Engineer: The target is Large polyvalent protein associated domain-containing protein, possibly just one domain of it: MDIHIKIVPHKEQRYNTVGDYWIEDGVIQIRVSEMGNEDYEFLTLDHEIHEIYLCLKRGIKFEDIDKFDMDFEKDRELGLYSFNDEPGDYKEAPYHREHQFASMIEEIVSSEYFR

The starting antibody Fv, numbered sequentially along each chain, is: VH: QVQLVQSGAEVKKPGSSVKVSCKASGYLLFKSNLHWVRQAPGQGLEWIGYILPFLGESEYNQKFKDKATITADESTNTAYMELSSLRSEDTAVYYCARPETETSYWGQGTLVTVSS VL: DIQMTQSPSTLSASVGDRVTITCSASSSLVVVHWYQQKPGKAPKLLIYTTNKLHSGVPARFSGSGSGTEFTLTISSLQPDDFATYYCHQFKGYPTTFGQGTKVEVK

The two are predicted to dock like this:
Amino acid sequence: MDIHIKIVPHKEQRYNTVGDYWIEDGVIQIRVSEMGNEDYEFLTLDHEIHEIYLCLKRGIKFEDIDKFDMDFEKDRELGLYSFNDEPGDYKEAPYHREHQFASMIEEIVSSEYFR
Amino acid sequence: QVQLVQSGAEVKKPGSSVKVSCKASGYLLFKSNLHWVRQAPGQGLEWIGYILPFLGESEYNQKFKDKATITADESTNTAYMELSSLRSEDTAVYYCARPETETSYWGQGTLVTVSS
Amino acid sequence: DIQMTQSPSTLSASVGDRVTITCSASSSLVVVHWYQQKPGKAPKLLIYTTNKLHSGVPARFSGSGSGTEFTLTISSLQPDDFATYYCHQFKGYPTTFGQGTKVEVK
């Protein structure tokens, strides 16, 4: 299993998100937005890594995640969702369970990072 | 658990400035956009602008572009709005808000009174 | 800018009345959101995405509409419902509110 992680300028993300992942030529690609603060960048990475692995364990296809997320972003542009809404928080998301767990991990880790 | 707690009421003279704070708890302000809304006495709600701290980006209603400056301090998880060159028409309750589609979190409001 | 115009501006009603408030947008929207505000309090989200109730909102509240015309309905007005109601759009910046509809005791 090969995982490539890059911290990139936010405008280089595939869409308006701080963390993103996909599979390319059998390699898991993770992109975390530059935030000028490594603690926030690592919190985002912690979230994505846990979500990715739990999705793999349950057999959720990343293409299904991408389709849901892209449809969600189209709806956001139409005014159905605010900037602060995350697609994975909605029960209709194919990765909703995994997203909720990853968010709990992020919350726990943040208390240590910001001691 | 999400809370937005604003600084207390202010009485100011025309021509001065005021800085209203909005401390967030229960989430990290840095990764969210935070909005400011005002309500003049007996009037409706007007959107002032937002800040998205991790990008250093803000957007303003054209009406308030030269009046309001929205900033954030990530170390204290606190947003600020400064109003400059205060006039009596700036007398209002000012709210910070974190909108989400299924819910919306609002500060308690800060009354700014401008009187000579 | 997308202007939101509410009708009526003030509405006198009695407990038990059916109340309807309209919101007209200057350009086509997919959805609007509705807030309730009582004196001295911050606005509270009431209905999101035109017709979905925020958590804890009683079933007597409902919303409908599309395009440029949207409505908020209270099927049987209760004492707790005397307040000011605002529609809101965030499809475009500046995000805008209607001017408000005050529902008061007849």

Analyst: Every structure and binding outcome here is a prediction from modelling, not a measurement.

Engineer: Is the predicted effect of heavy-chain Ser32 to Tyr on affinity positive, negative, or null?

Analyst: Positive, and large. In CDR-H1, the serine only grazes target Asn84. Tyrosine lies against target Asn84 and Glu86 and hydrogen bonds to Glu86, so the gain probably comes from a ring covering a loop that serine hardly reaches. Nearby, heavy-chain Leu28 picks up target Glu107, and heavy-chain Phe30 picks up target Leu43 and Phe114. This candidate becomes the reference.

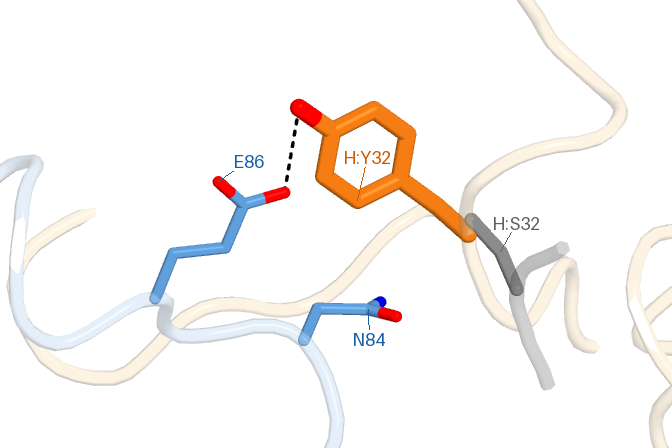
Heavy-chain Ser32 to Tyr beside target Asn84 and Glu86, with the old side chain gray, the new one orange and target residues blue. In every panel, a dashed line is a polar contact in that particular model; a bond that most other predictions lack is treated as absent in the text.

Engineer: Does heavy-chain Phe54 to Leu favour or disfavour binding?

Analyst: It is predicted to do neither. Both side chains sit in CDR-H2 against target Val18, Met35 and Tyr40. This hydrophobic patch seems as content with a branched aliphatic group as with a ring. The reference keeps Phe54.

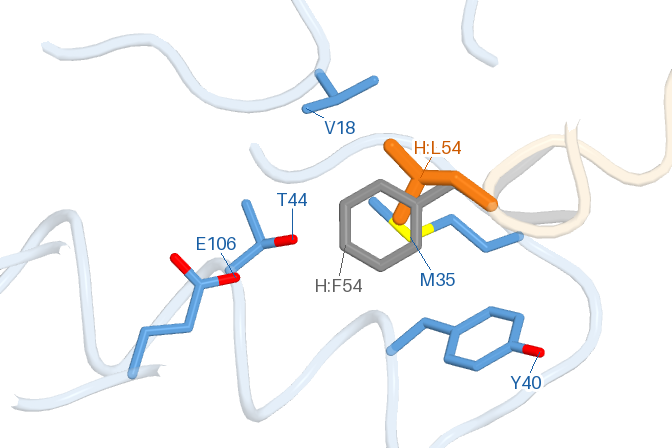
Heavy-chain Phe54 to Leu near target Val18, Met35 and Tyr40.

Engineer: What is the expected affinity change for light-chain Thr49 to Tyr?

Analyst: A decrease, so the edit is dropped. The CDR-L2 threonine only brushes target Leu80, while tyrosine rests against it. Across the interface, heavy-chain Leu28 and Phe30 lose their recently gained contacts, although heavy-chain Phe30 and Phe54 find others. The extra bulk may shift how the antibody sits, but the contacts do not establish a cause.

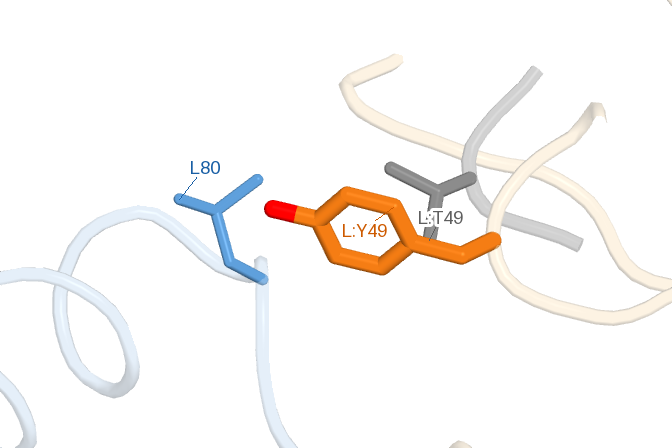
Light-chain Thr49 to Tyr beside target Leu80.

Engineer: Is light-chain Phe90 to Trp positive, negative, or null for affinity?

Analyst: Null, in the prediction. The CDR-L3 phenylalanine contacts target Tyr81 and Ser82. Tryptophan keeps only Ser82, and neighbouring light-chain Lys91 loses target Gly79. The larger ring finds no additional surface to cover, and the reference stands.

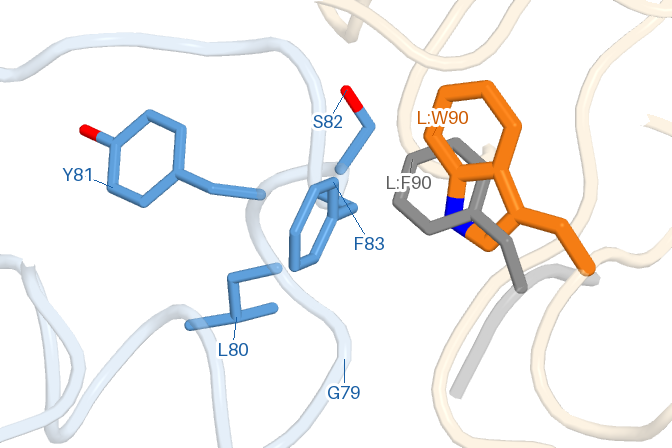
Light-chain Phe90 to Trp along the target loop from Gly79 to Phe83.

Engineer: Do heavy-chain Glu102 to Ile and light-chain Phe90 to Leu together favour or disfavour binding?

Analyst: The prediction is neither. In CDR-H3, isoleucine keeps the glutamate's contact with target Tyr90 and adds target Asp89. The light-chain leucine trades target Tyr81 for Gly79 while holding Ser82. Removing a negative charge near an aspartate might seem useful, but the pair shows no net benefit, and their separate effects are hidden. Neither is kept.

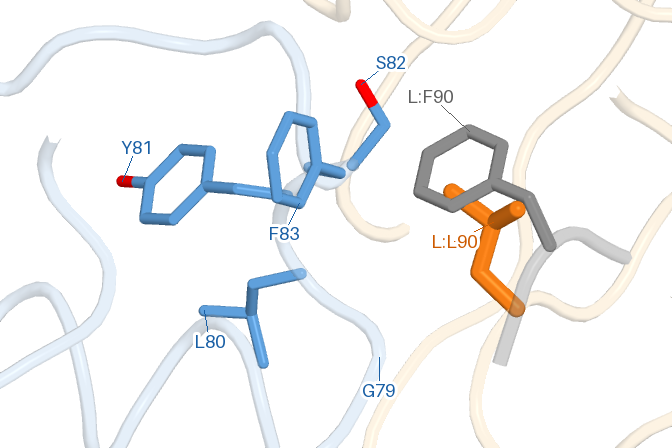
Light-chain Phe90 to Leu, one of the paired edits, along target Gly79 to Phe83.

Engineer: What affinity change is expected from light-chain Thr49 to Arg?

Analyst: A decrease. Where threonine hardly meets target Leu80, arginine reaches target Tyr81, lying against it and forming a hydrogen bond. However, heavy-chain Glu100 ends up near the similarly charged target Asp89, and heavy-chain Leu28 and Phe30 lose the same contacts as before. Tyrosine and arginine both add local contact and both fare worse, which suggests this position suits a small residue. Thr49 stays.

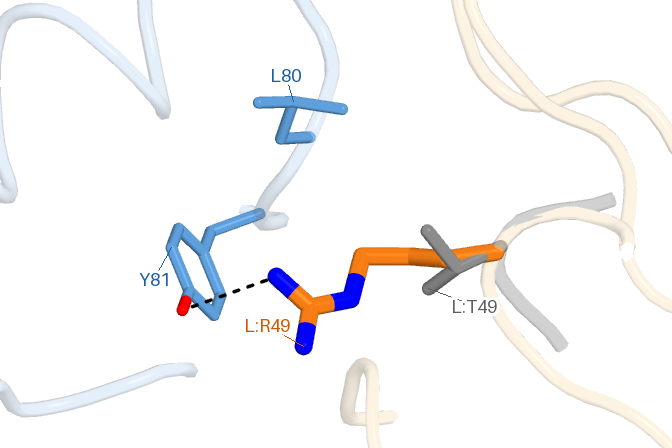
Light-chain Thr49 to Arg beside target Leu80 and Tyr81.

Engineer: Is the effect of heavy-chain Tyr32 to Phe positive, negative, or null?

Analyst: Null for predicted affinity. Without the hydroxyl, the ring gives up its contact and hydrogen bond with target Glu86 but stays on target Asn84. That points to the ring as the main source of the advantage over serine. An exposed hydrogen bond often adds little because water can satisfy both partners. The reference keeps tyrosine.

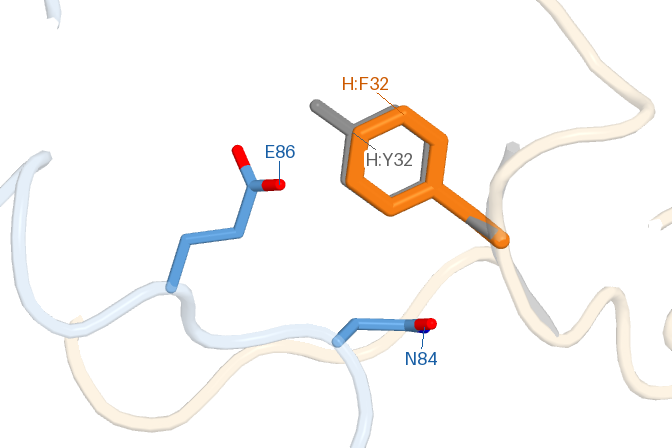
Heavy-chain Tyr32 to Phe beside target Asn84 and Glu86.

Engineer: Does pairing heavy-chain Leu55 to Ser with light-chain Tyr93 to Arg favour or disfavour binding?

Analyst: It does neither in the model. The CDR-H2 leucine rests on target His10, whereas serine has no consistent partner. In CDR-L3, arginine contacts target Phe83 just as tyrosine does. Heavy-chain Phe54 picks up target His10, which may make up for the missing leucine. Neither edit is carried forward.

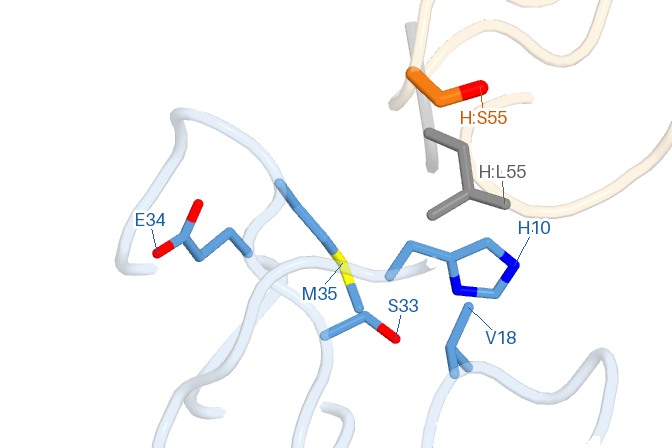
Heavy-chain Leu55 to Ser, one of the paired edits, near target His10, Val18 and Met35.

Engineer: What is the expected affinity change for light-chain Thr95 to Ile?

Analyst: None to speak of. This position is in CDR-L3, but neither side chain makes lasting contact with the target, so the added hydrophobic surface has no apparent partner. The reference is unchanged.

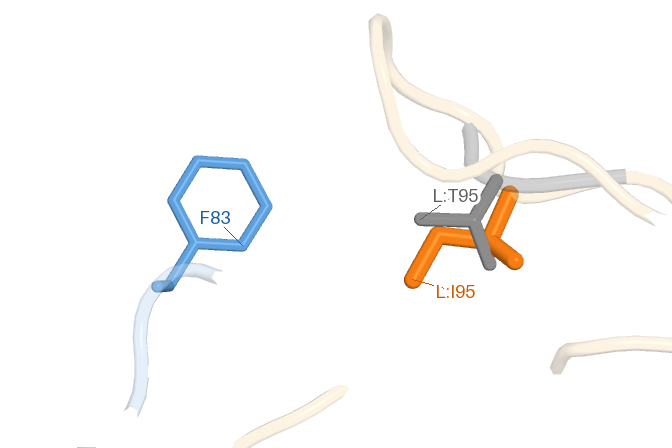
Light-chain Thr95 to Ile, shown with target Phe83.

Engineer: Are heavy-chain Asn33 to Leu and heavy-chain Pro99 to Phe together positive, negative, or null for affinity?

Analyst: Positive in the prediction, and both enter the reference. In CDR-H1, position 33 keeps its backbone hydrogen bond to target Asn84, and leucine adds contact with target Phe83, a natural partner for a nonpolar side chain. In CDR-H3, position 99 makes backbone hydrogen bonds to target Ser82 and Asn84 as either proline or phenylalanine. The new ring shows no target contact of its own, though it could affect loop shape. Neither edit can be credited alone.

Elsewhere, heavy-chain Phe30, Lys31 and Phe54 gain target Met35, Val18 and His10, respectively. Heavy-chain Leu28 and Phe30 also shed the contacts they lose in the light-chain Thr49 candidates, so those losses alone seem not to explain the earlier decreases.

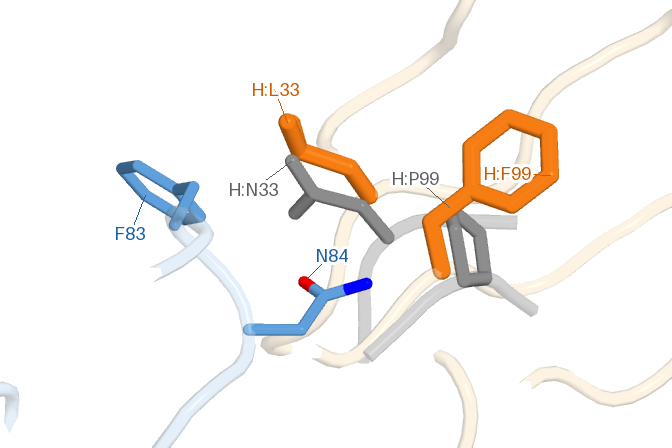
Heavy-chain Pro99 to Phe and Asn33 to Leu beside target Phe83 and Asn84.

Engineer: Does heavy-chain Phe30 to Gly favour or disfavour binding?

Analyst: Neither, by prediction. The CDR-H1 ring lies on target Met35 and Tyr40, and glycine retains only a faint touch on Tyr40. Heavy-chain Lys31 also loses its salt bridge to target Glu86. New contacts may compensate: the backbone of heavy-chain Tyr27 hydrogen bonds to target Glu107, and heavy-chain Glu74 in the framework reaches target Phe114. The reference keeps Phe30.

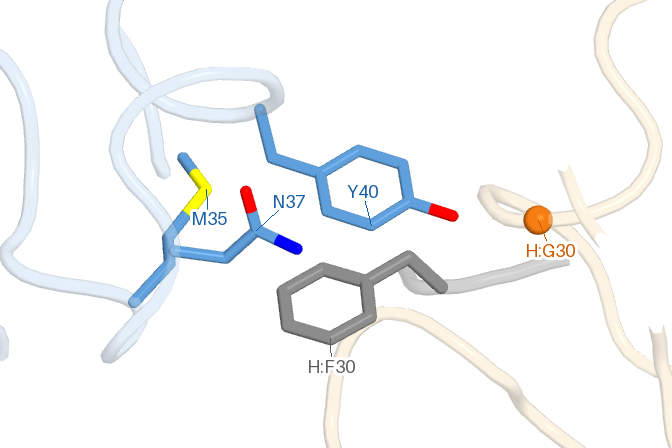
Heavy-chain Phe30 to Gly near target Met35, Asn37 and Tyr40.

Engineer: What affinity change is expected for heavy-chain Phe30 to Tyr?

Analyst: Essentially none. Tyrosine leaves target Met35, keeps Tyr40, reaches Leu43 and Phe114, and hydrogen bonds to Glu106. Meanwhile heavy-chain Phe54 and Leu55 both lose target His10, so contact appears to be redistributed without an overall gain. The edit is not kept.

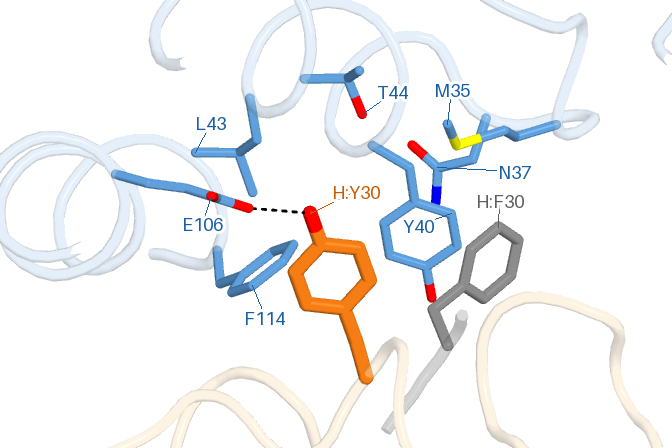
Heavy-chain Phe30 to Tyr among target Met35, Tyr40, Leu43, Glu106 and Phe114.

Engineer: Is the effect of heavy-chain Glu102 to Arg positive, negative, or null?

Analyst: Positive for predicted affinity, making this the new reference. Both side chains lie against target Tyr90, but arginine also hydrogen bonds to the backbone of target Asp89. It puts a positive charge beside a stretch rich in acids, including target Asp85, Glu86 and Asp89. The hydrogen bond and the better charge match plausibly both help, though no salt bridge appears.

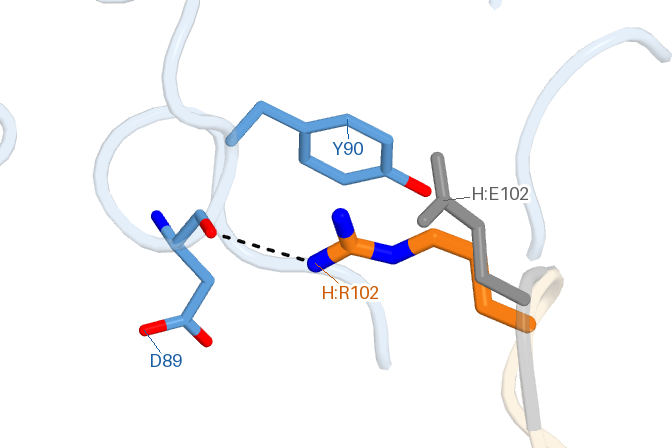
Heavy-chain Glu102 to Arg beside target Asp89 and Tyr90.

Engineer: Do heavy-chain Phe30 to Thr and light-chain Phe90 to Leu together favour or disfavour binding?

Analyst: They are predicted to do neither. Threonine preserves the contacts with target Met35 and Tyr40, and leucine preserves the one with target Ser82. Together with the earlier candidates, this suggests that neither position needs an aromatic ring. The reference retains both phenylalanines.

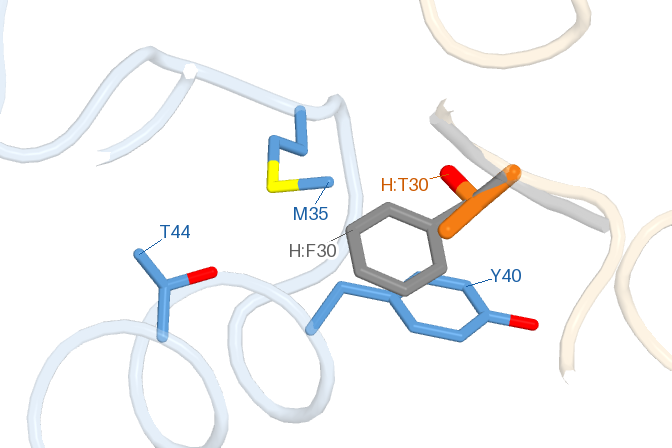
Heavy-chain Phe30 to Thr, one of the paired edits, near target Met35, Tyr40 and Thr44.

Engineer: What is the expected affinity change for heavy-chain Leu28 to Gly?

Analyst: A decrease. This CDR-H1 leucine lies against Tyr40 and Phe114, both on target helices, and glycine keeps hold of neither. Unlike at heavy-chain position 30, no new contacts appear elsewhere. Lost hydrophobic packing is the likely cost, perhaps along with a more flexible loop. Leu28 stays.

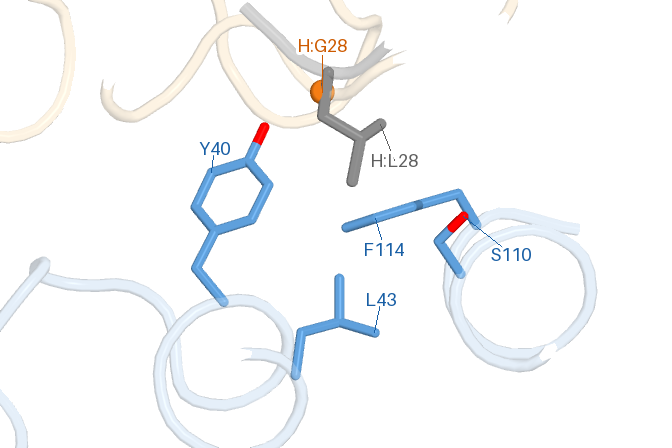
Heavy-chain Leu28 to Gly near target Tyr40, Leu43, Ser110 and Phe114.

Engineer: On the present reference, is heavy-chain Tyr32 to Phe positive, negative, or null?

Analyst: The predicted effect is null. The hydrogen bond to target Glu86 disappears while the ring remains on target Asn84. The hydroxyl thus looks dispensable in two different backgrounds, though the reference keeps it.

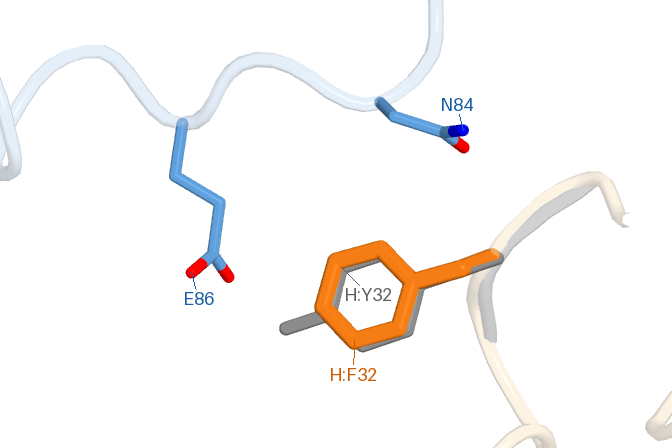
Heavy-chain Tyr32 to Phe in the updated reference, beside target Asn84 and Glu86.

Engineer: Does heavy-chain Arg102 to Ile favour or disfavour binding?

Analyst: It disfavours binding in the model, so arginine stays. Isoleucine still meets target Tyr90 but has no charge and cannot make the side-chain hydrogen bond to the backbone of target Asp89. This fits the earlier paired candidate, where isoleucine in place of glutamate brings no gain. Arginine apparently contributes something beyond removing the acid.

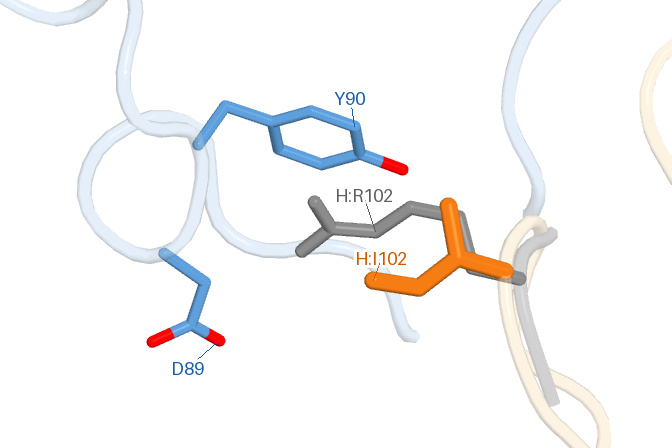
Heavy-chain Arg102 to Ile beside target Asp89 and Tyr90.

Engineer: Which design is best overall?

Analyst: The one carrying heavy-chain Ser32 to Tyr, Asn33 to Leu, Pro99 to Phe and Glu102 to Arg, with the light chain unchanged. It is predicted to bind far better than the start, and its interface is modelled with confidence.

Its sequence is: VH: QVQLVQSGAEVKKPGSSVKVSCKASGYLLFKYLLHWVRQAPGQGLEWIGYILPFLGESEYNQKFKDKATITADESTNTAYMELSSLRSEDTAVYYCARFETRTSYWGQGTLVTVSS VL: DIQMTQSPSTLSASVGDRVTITCSASSSLVVVHWYQQKPGKAPKLLIYTTNKLHSGVPARFSGSGSGTEFTLTISSLQPDDFATYYCHQFKGYPTTFGQGTKVEVK

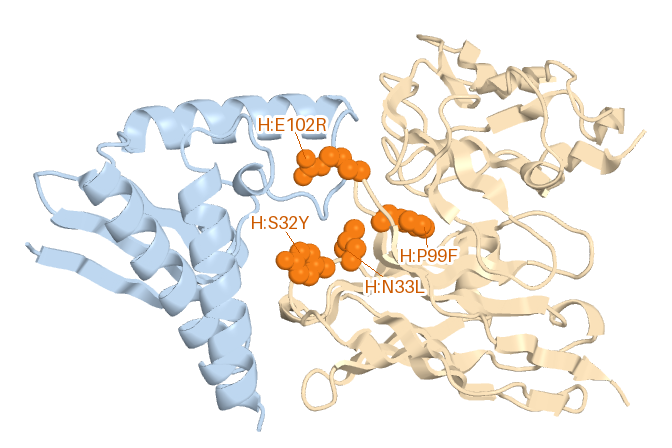
The whole final complex, with the target pale blue, the binder pale orange and side chains that differ from the start as orange spheres.

Engineer: What does this target want from a binder?

Analyst: The predictions favour a close fit along the target loop from Tyr81 to Tyr90. That means an aromatic ring at heavy-chain 32 against target Asn84, and arginine at heavy-chain 102 beside target Asp89 and Tyr90. Heavy-chain Leu33 and Phe99 are favoured as a pair, with backbone hydrogen bonds to that loop and the leucine on target Phe83. On the helical surface, the predictions favour a hydrophobic side chain such as leucine at heavy-chain 28, against target Tyr40 and Phe114.

Heavy-chain Thr101 hydrogen bonds to target Ser82 and Asp85, and heavy-chain Lys31 forms salt bridges with target Glu86 and Glu106, though no edit tests either position. Heavy-chain 30 and 54 and light-chain 90 tolerate the replacements tried without improving. The things to avoid are bulky side chains at light-chain 49, glycine at heavy-chain 28, and going back to serine at heavy-chain 32 or to an acidic or purely hydrophobic residue at heavy-chain 102.